The site on this DUF2442 domain-containing protein from Clostridium perfringens is largely polar and acidic, with an exposed leucine and an arginine among its carboxylates. An antibody Fv binding here has to replace the water around those charges with suitable partners while finding some nonpolar surface to bury. All structures were predicted, and the binding outcomes were scored from their interfaces, not measured.

Target sequence: MSHIFLGVAPLDGYLLKFYLNSGGFALLDMKPFLEQGDFIILKDLKLFKTVKLDELQGIEWDSVNLSLSRDTIIANMY

Starting Fv: VH: EVQLQQSGAELVKPGASVKISCKASGYVRIYAPSNWVKQSRGKSLEWIGYIIPYTGNTNYNQRFKGKATLTVDKSSSTAYIQLNSLTSEDSAVYYCARNHHPDSPIIAYWGQGTSVTVSS VL: DIVMTQTTSSLSASLGDRVTISCRASQDISNKLNWYQQKPDGTVKLLLYYADLLASGVPSRFSGSGSGTDYSLTISNLEPEDIATYYCQQGYSLPVTFGGGTKLEIK

Predicted starting complex, target first:
């Protein structure tokens, strides 16, 4: 059974909430990613909050050319 | 909305080299691999390798090392494959194809293909 | 290298039929399996990714299933535009490898 992400919402503390087709949700803690490479710029909350789903079940921050794949989200969400 | 436009068909003699271009337009992720794929007439698809546009880093299928060289021009969003020492076995359609995410194995966008015919 | 096997190279069916195309990997690929459609003119597009997720714009009559080493693509209610060759592709490890393809014809 595959989770289908219906939406993503930024929460306080650099968390992302994913709404699932099952009716529940999952959380991704972005803090570990914000210590790595180009993702450091997302510590700016204004930029962090621009997150949205992309067309292949990942997420993106278009204005800064950053993304995470579905693989990475699934591997790290709880 | 990524679109990949490849250069036109090539008719070349054995022993020559050919260079095929692939220009990307639309929203392009600069860390996502730019792949090249070969398809001989009536046969399956063979992955040649990829290049990461931002870094220039390459990964080649061992079967194509020495045959193919992958390069990019970041300023024009154009990837290239050069095929050397051509023989009739290199006659094929060559596709460029891009991953959607740099950290995912999904090759999402495909060019129209470029036919290379090697004849004597 | 991971070998991808599509044992059926050619398949003939009628409009409105349901068809299933099989793909087997030489090892467990953990659902990192994509499906592509290649039209007769050579155009290639992504149909499914992660074994069972539809790519954007792909009709819901296409579906995928499987896990581990065994995967399948199902097309329900065949339409004329489904005349194409279908390839599976593993994304688990390099080198990227494709199945041999299954050519679908409508009789």
């Amino acid at each position: 059974m595959s989770h289908i992400f219906l939406g993503v919402a930024p929460l306080d503390g650099y968390l992302l909430k994913f709404y699932l087709n099952s009716g529940g949700f999952a959380l991704l803690d972005m803090k570990p990613f914000l210590e790595q490479g180009d993702f450091i710029i997302l510590k700016d909350l204004k930029l962090f909050k621009t997150v949205k789903l992309d067309e292949l079940q990942g997420i993106e921050w278009d204005s800064v050319n950053l993304s995470l794949s579905r693989d990475t989200i699934i591997a790290n969400m709880y | 909305e990524v679109q990949l436009q490849q250069s036109g068909a090539e008719l070349v003699k054995p022993g020559a080299s050919v260079k095929i271009s692939c220009k990307a337009s639309g929203y392009v992720r600069i860390y996502a691999p730019s792949n090249w794929v070969k398809q001989s007439r009536g046969k399956s698809l063979e992955w040649i390798g990829y290049i990461i546009p931002y870094t220039g880093n390459t990964n080649y299928n061992q079967r194509f090392k020495g045959k193919a060289t992958l390069t990019v021009d970041k300023s024009s969003s154009t990837a290239y494959i050069q095929l050397n020492s051509l023989t009739s076995e290199d006659s094929a359609v060559y596709y460029c194809a891009r991953n959607h995410h740099p950290d995912s194995p999904i090759i999402a966008y495909w060019g129209q293909g470029t036919s290379v015919t090697v004849s004597s | 290298d991971i070998v991808m096997t599509q044992t059926t190279s050619s398949l003939s069916a009628s409009l409105g039929d349901r068809v299933t195309i099989s793909c087997r990997a030489s090892q467990d690929i953990s659902n990192k399996l994509n499906w592509y459609q290649q039209k007769p003119d050579g155009t290639v597009k992504l149909l499914l990714y992660y074994a069972d997720l539809l790519a954007s714009g792909v009709p819901s009559r296409f579906s995928g299933s499987g896990s581990g080493t065994d995967y399948s693509l199902t097309i329900s209610n065949l339409e004329p535009e489904d005349i194409a060759t279908y390839y599976c592709q593993q994304g688990y490890s390099l080198p990227v490898t494709f199945g041999g393809g299954t050519k679908l014809e409508i009789k």

Numbering is sequential along each chain. Antibody residues are marked HC (heavy chain) or LC (light chain), and unmarked residues belong to the target. In the starting model, CDR-H1 reached D38, D54, E60 and D62, CDR-H3 lay across D54 to L56 and S69, and the light chain covered L56, R70 and D71. Each variant was built on the incumbent, the best design up to that point.

## Variant 1: HC H100→Y

HC H100, in CDR-H3, packed against E55 and L56. Tyrosine was predicted to improve binding greatly over the starting design, and this variant became the incumbent.

HC Y100 kept those contacts, extended to D54 and hydrogen-bonded to the E55 backbone. HC H101 also gained L56 and HC S104 bonded to D71, although HC Y109 lost its bond to E55. The larger ring probably covered this stretch better while still offering a polar group.

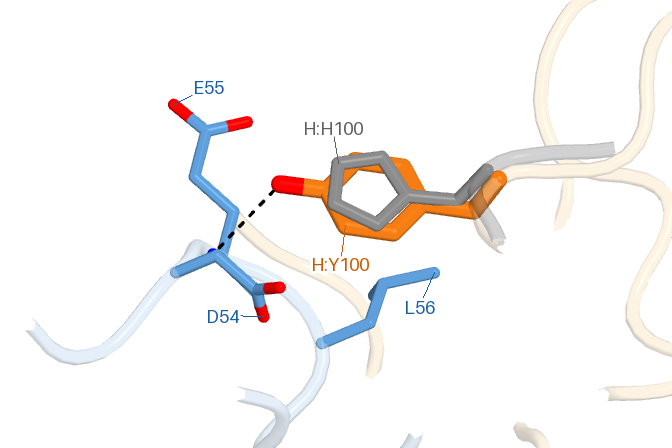
HC H100→Y beside target D54, E55 and L56, with the old side chain gray, the new one orange and target residues blue. In every panel, a dashed line is a polar contact in that particular model; the discussion ignores those that don't recur across predictions.

## Variant 2: HC H101→F

The neighboring HC H101 hydrogen-bonded to D54 and rested on L56 and S69. With phenylalanine, predicted affinity declined, and the incumbent stood.

The new ring spread over D54, L56, G58, L68 and S69 but could not form the hydrogen bond, and HC D103 lost its backbone bond to S69. Extra packing apparently did not repay leaving a carboxylate without its partner.

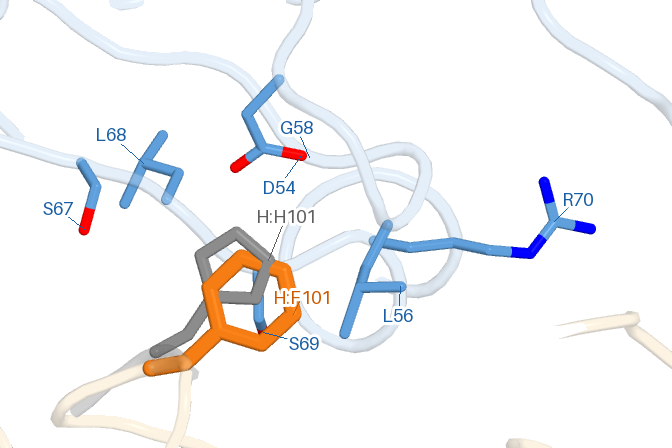
HC H101→F with target D54, L56, G58, L68 and S69.

## Variant 3: LC Y49→W

LC Y49, a framework residue, lay against L56. Modelled binding probably persisted unchanged with tryptophan, so tyrosine stayed.

The indole reached Q57 and R70 as well as L56, while LC D52 lost its hydrogen bond to S2. There seemed to be room for a larger aromatic, but no net benefit.

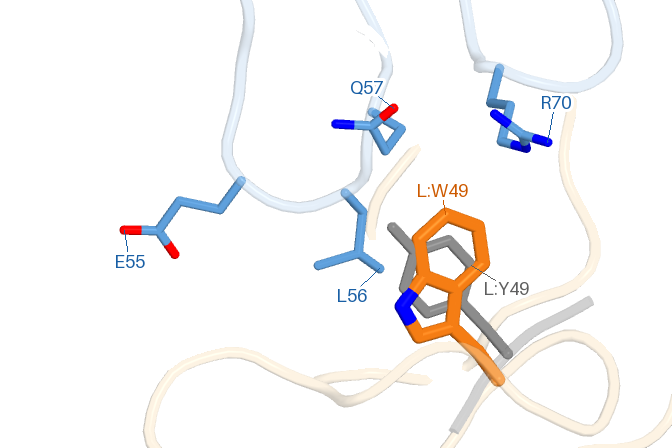
LC Y49→W with target L56, Q57 and R70.

## Variant 4: HC I30→T + HC Y100→L

HC I30 in CDR-H1 touched N65, and HC Y100 covered D54 to L56 and bonded to the E55 backbone. The pair was predicted to weaken binding relative to the incumbent and was dropped.

Threonine made no lasting contact. Leucine covered the same residues as tyrosine but lacked the hydrogen bond, and the HC S104 bond to D71 disappeared. Either mutation could have been responsible.

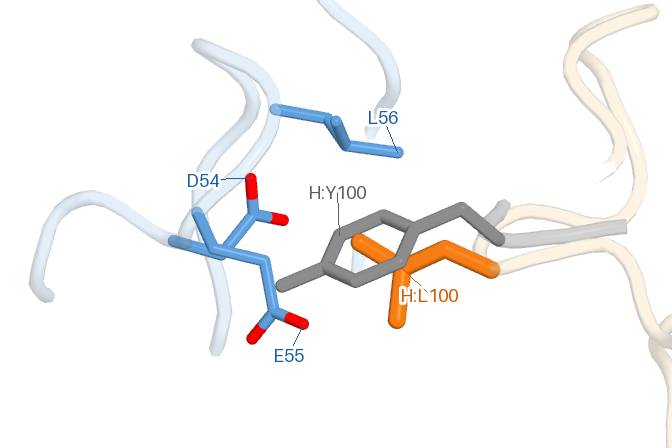
HC Y100→L with target D54, E55 and L56.

## Variant 5: HC P102→K + HC D103→E + HC P105→A

In CDR-H3, HC D103 hydrogen-bonded to S69 and T72, while the prolines HC P102 and HC P105 only grazed S67 and D71, respectively. Predicted affinity fell steeply, and the variant was discarded.

No reliable binding orientation emerged, so new contacts could not be read. Removing the prolines may have loosened the loop, or glutamate may have been too long for the aspartate's bonds.

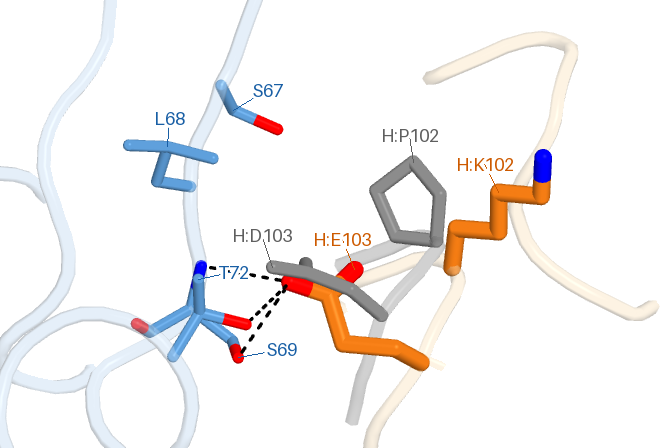
HC D103→E and HC P102→K with target S67, L68, S69 and T72.

## Variant 6: HC Y31→R + LC N31→Y

HC Y31 hydrogen-bonded to D38, whereas LC N31 in CDR-L1 had no consistent contact. Binding was predicted to improve greatly, and both mutations passed into the new incumbent.

HC R31 formed a salt bridge with D38 and hydrogen-bonded to the side chain and backbone of N65. LC Y31 settled against M1, and HC Y27 gained a bond to the D62 backbone. A long cation reaching both an acid and a neighboring polar group is an attractive explanation, but neither mutation was tested alone.

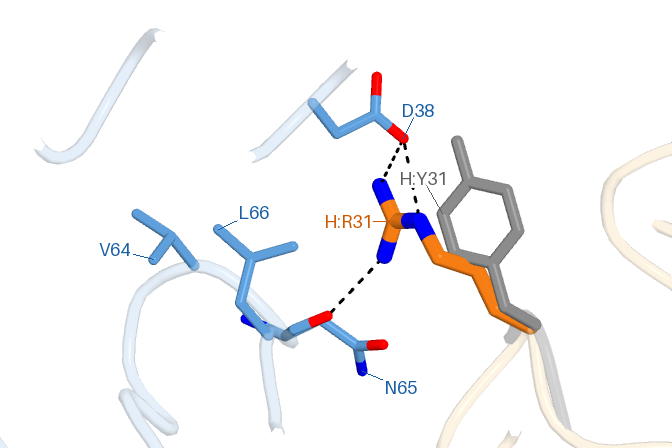
HC Y31→R with target D38, V64, N65 and L66.

## Variant 7: HC A108→K + LC D52→L + LC A55→V

HC A108 in CDR-H3 and LC A55 in CDR-L2 both skirted L56, and LC D52 hydrogen-bonded to S2. The mutations improved predicted binding relative to the incumbent, and all three were carried forward.

HC K108 packed on L56 without forming a salt bridge. LC L52 gave up the bond to S2, and LC V55 remained marginal. The added packing may have helped, as may the more positive net charge facing an acidic site.

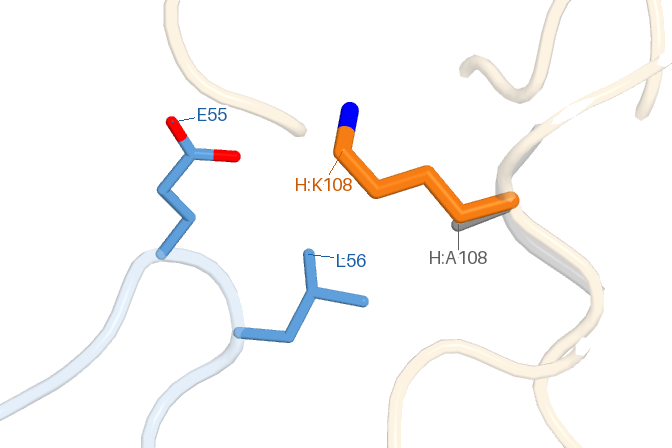
HC A108→K with target E55 and L56.

## Variant 8: HC Y27→V + LC Y49→R

HC Y27 in CDR-H1 lay on D62 and N65 and bonded to the D62 backbone, while LC Y49 covered L56 and Q57. Computed affinity dropped sharply, leaving the incumbent in place.

The model could not dock this variant convincingly. Aromatic contacts had been removed from separate parts of the interface, and their costs could not be told apart.

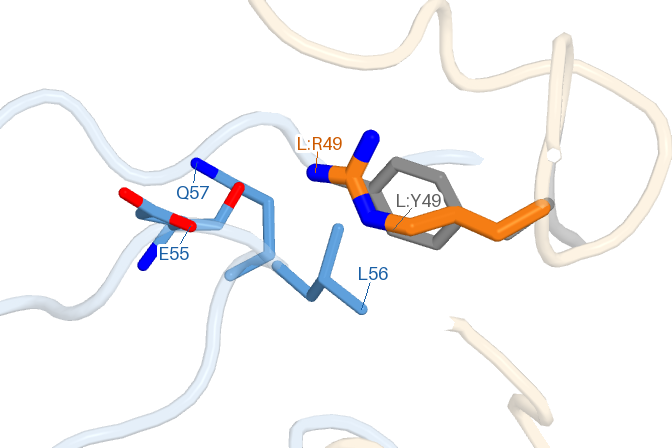
LC Y49→R, laid onto the incumbent's pose, with target E55, L56 and Q57.

## Variant 9: HC Y109→F + LC Y49→K + LC L53→Y

HC Y109 brushed E55, LC Y49 covered L56 and Q57, and LC L53 in CDR-L2 sat against I4 and R70. Modelled binding deteriorated badly, and none of the mutations was kept.

HC F109 remained peripheral. LC K49 bonded to the L56 backbone but lost Q57, and LC Y53 traded I4 and R70 for M1. HC Y27 also lost its backbone bond to D62, suggesting that the disturbance spread beyond the mutated sites.

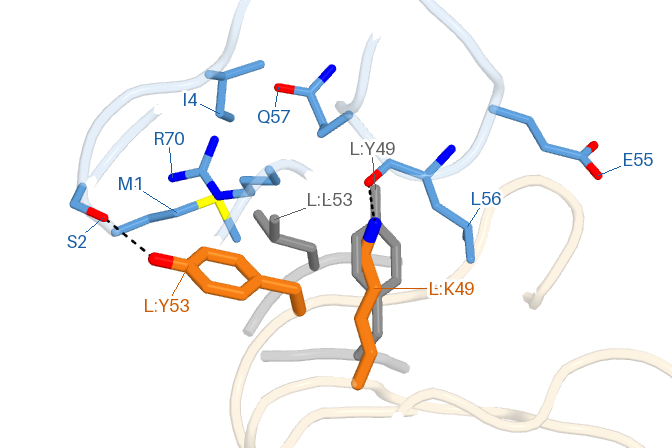
LC L53→Y and LC Y49→K with target M1, I4, L56, Q57 and R70.

## Variant 10: HC R29→K

HC R29 in CDR-H1 formed salt bridges with D54 and E60 and packed on S67. Predicted binding was essentially unchanged relative to the incumbent, which kept its arginine.

Lysine reproduced these interactions, with some reshuffling elsewhere. The position appeared to need a long, positive side chain more than the guanidinium itself.

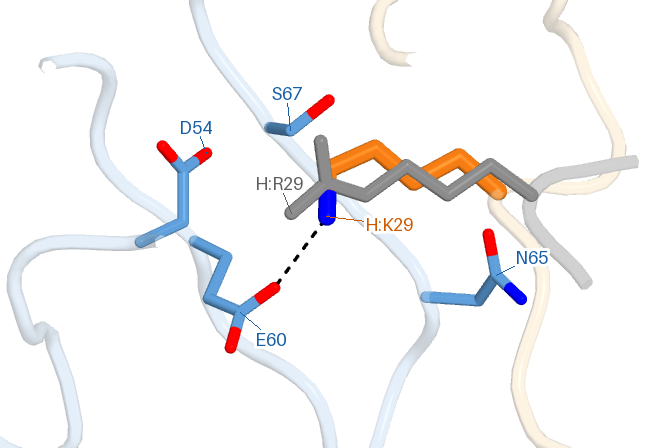
HC R29→K with target D54, E60 and S67.

## Variant 11: HC Y27→H + HC Y100→S + LC Y49→F

These tyrosines contacted D62 and N65 (HC Y27), D54 to L56 (HC Y100), and L56 and Q57 (LC Y49). Predicted affinity declined markedly, and the incumbent stood.

HC H27 hydrogen-bonded to D62 but no longer covered N65, while HC S100 and LC F49 each retained only L56. Given variant 1, losing the large ring at HC position 100 was a plausible contributor.

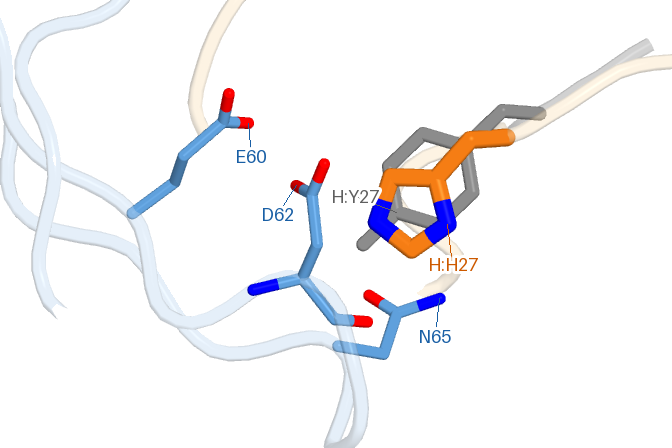
HC Y27→H with target E60, D62 and N65.

## Variant 12: HC Y109→R + LC Y50→K + LC L53→D

HC Y109 was at the fringe of E55. In CDR-L2, LC Y50 packed on R70 and D71 and hydrogen-bonded to D71, and LC L53 touched I4 and R70. Binding was predicted to deteriorate severely, so the variant was set aside.

HC R109 found no stable partner, and LC D53 moved to M1. LC K50 made a salt bridge with D71 but brought its charge close to R70. A neutral ring probably suited this pair of opposite charges better.

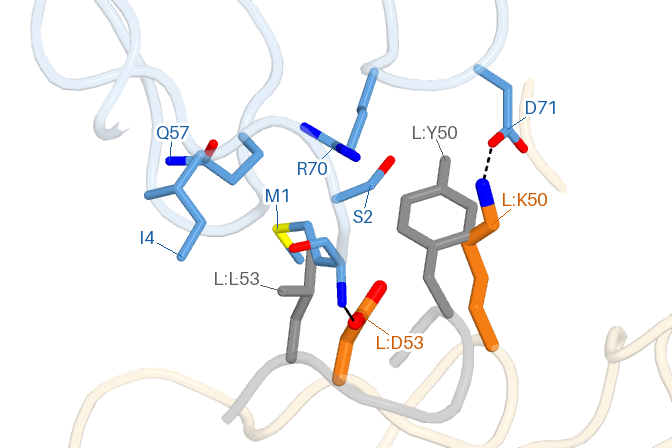
LC Y50→K and LC L53→D with target M1, I4, R70 and D71.

## Variant 13: HC Y27→Q + HC V28→S + LC L53→M

HC Y27 rested on D62 and N65, the backbone of HC V28 bonded to N65, and LC L53 met I4 and R70. The mutations greatly weakened predicted binding relative to the incumbent and were dropped.

Glutamine and methionine made only glancing contacts, and serine none that persisted. HC I30 lost its backbone bond to N65 and HC R29 its salt bridge to D54, as though CDR-H1 had slipped as a unit.

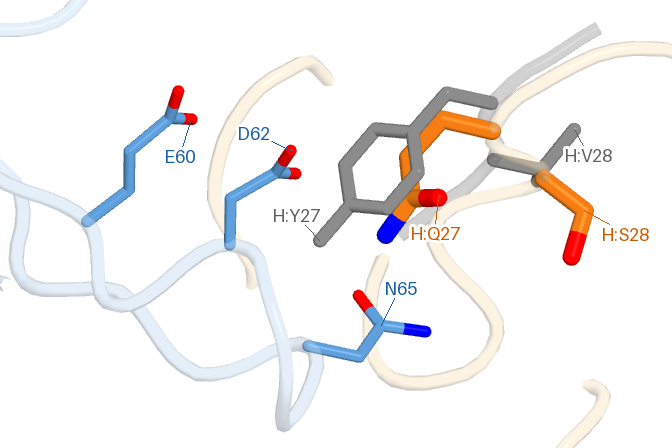
HC Y27→Q and HC V28→S with target E60, D62 and N65.

## Variant 14: HC D103→M + LC Y49→R

HC D103 bonded to S69 and T72, and LC Y49 packed on L56 and Q57. Computed affinity fell a long way, and the incumbent was retained.

No trustworthy complex was obtained. Methionine could not reproduce the carboxylate's hydrogen bonds, but LC R49 had also appeared in the unresolved variant 8, so either might have been the cause.

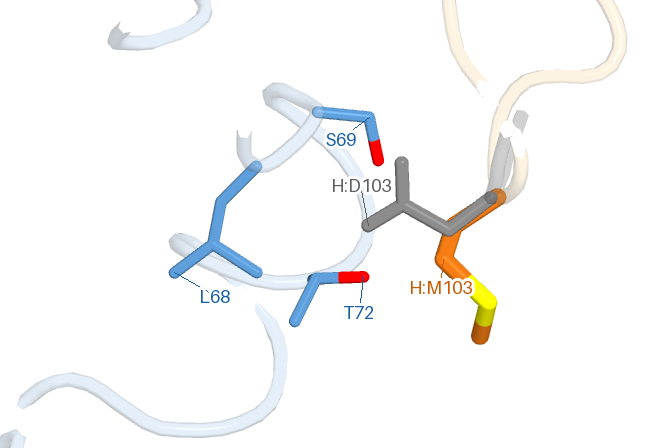
HC D103→M, laid onto the incumbent's pose, with target L68, S69 and T72.

## Variant 15: HC Y27→A + HC R29→I

HC Y27 engaged D62 and N65, while HC R29 paired with D54 and E60. Modelled binding deteriorated sharply, and neither mutation was kept.

Alanine made no consistent contact, and isoleucine touched only N65. Unlike lysine, it could not compensate the acids, which probably added to the cost of losing the ring.

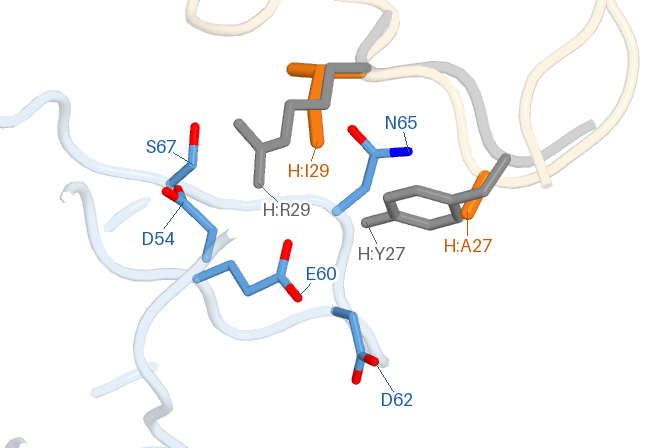
HC R29→I and HC Y27→A with target D54, E60, D62, N65 and S67.

## Variant 16: HC R29→Y + HC P102→L + LC Y50→L

HC R29 bridged D54 and E60, HC P102 grazed S67, and LC Y50 lay over R70 and D71. Predicted binding was much weaker than the incumbent's, and the variant was discarded.

Its placement on the target was too uncertain to interpret. Loss of the charge, the proline's rigidity or the aromatic contact could each have mattered.

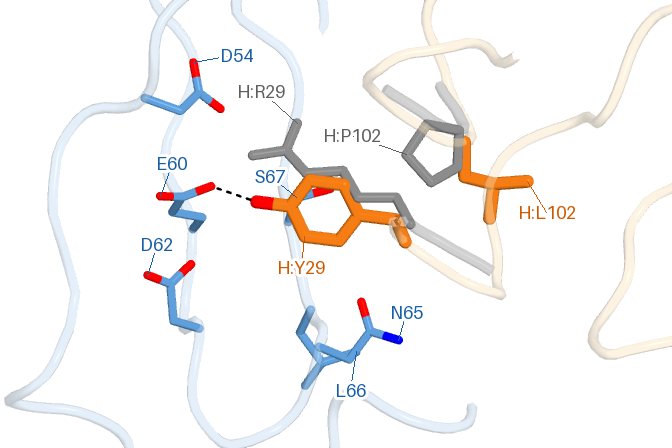
HC R29→Y and HC P102→L with target D54, E60 and S67.

## Variant 17: HC S104→G + HC I106→V

In CDR-H3, HC S104 hydrogen-bonded to D71 and HC I106 packed on L56. Predicted affinity held steady, and the incumbent stayed.

Valine still reached L56. Glycine lost the bond to D71, as did LC Y50, while HC H101 picked up L68. Those bonds to D71 seemed dispensable in this setting.

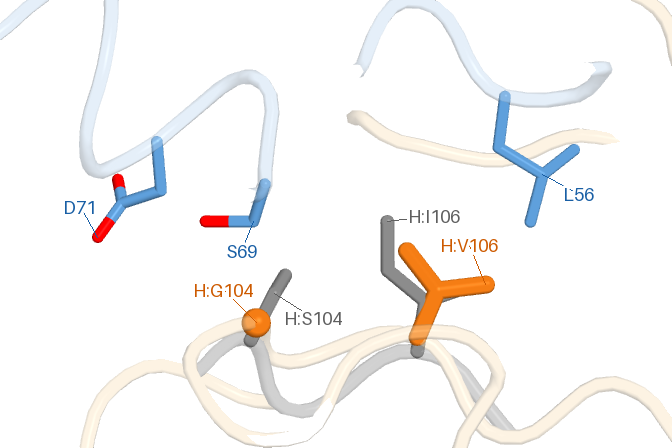
HC S104→G and HC I106→V with target L56, S69 and D71.

## What the target wants

The best design was variant 7, carrying HC H100→Y + HC Y31→R + HC A108→K + LC N31→Y + LC D52→L + LC A55→V. It had a confidently modelled interface and was predicted to bind far better than the start.

Final Fv: VH: EVQLQQSGAELVKPGASVKISCKASGYVRIRAPSNWVKQSRGKSLEWIGYIIPYTGNTNYNQRFKGKATLTVDKSSSTAYIQLNSLTSEDSAVYYCARNYHPDSPIIKYWGQGTSVTVSS VL: DIVMTQTTSSLSASLGDRVTISCRASQDISYKLNWYQQKPDGTVKLLLYYALLLVSGVPSRFSGSGSGTDYSLTISNLEPEDIATYYCQQGYSLPVTFGGGTKLEIK

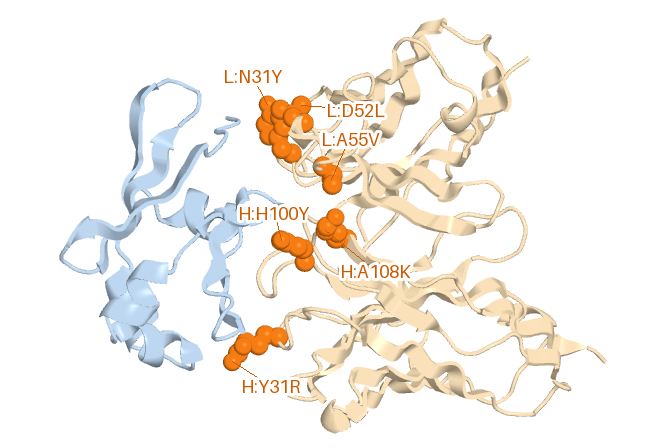
The final complex, with the target pale blue, the antibody pale orange and the side chains that differ from the start as orange spheres.

The predictions favor long cations where acids are accessible: arginine or lysine at HC 29 for D54 and E60, and probably arginine at HC 31 for D38. Around D54 to L56 they favor rings that also hydrogen-bond, with tyrosine at HC 100 and histidine at HC 101 the best-isolated preferences. L56 suits a cover of aromatic and aliphatic groups, from tyrosine or tryptophan at LC 49, isoleucine or valine at HC 106, and lysine at HC 108.

Evidence from combined mutations, which is less direct, favors keeping HC Y27 on D62 and N65, HC D103 on S69 and T72, the CDR-H3 prolines, and LC Y50 and LC L53 around R70. LC K32 paired with D71 but was never varied. The models argue against replacing an acid's polar partner with a purely hydrophobic group, and against adding positive charge indiscriminately, since every variant with a cation at LC 49 or LC 50 fared much worse.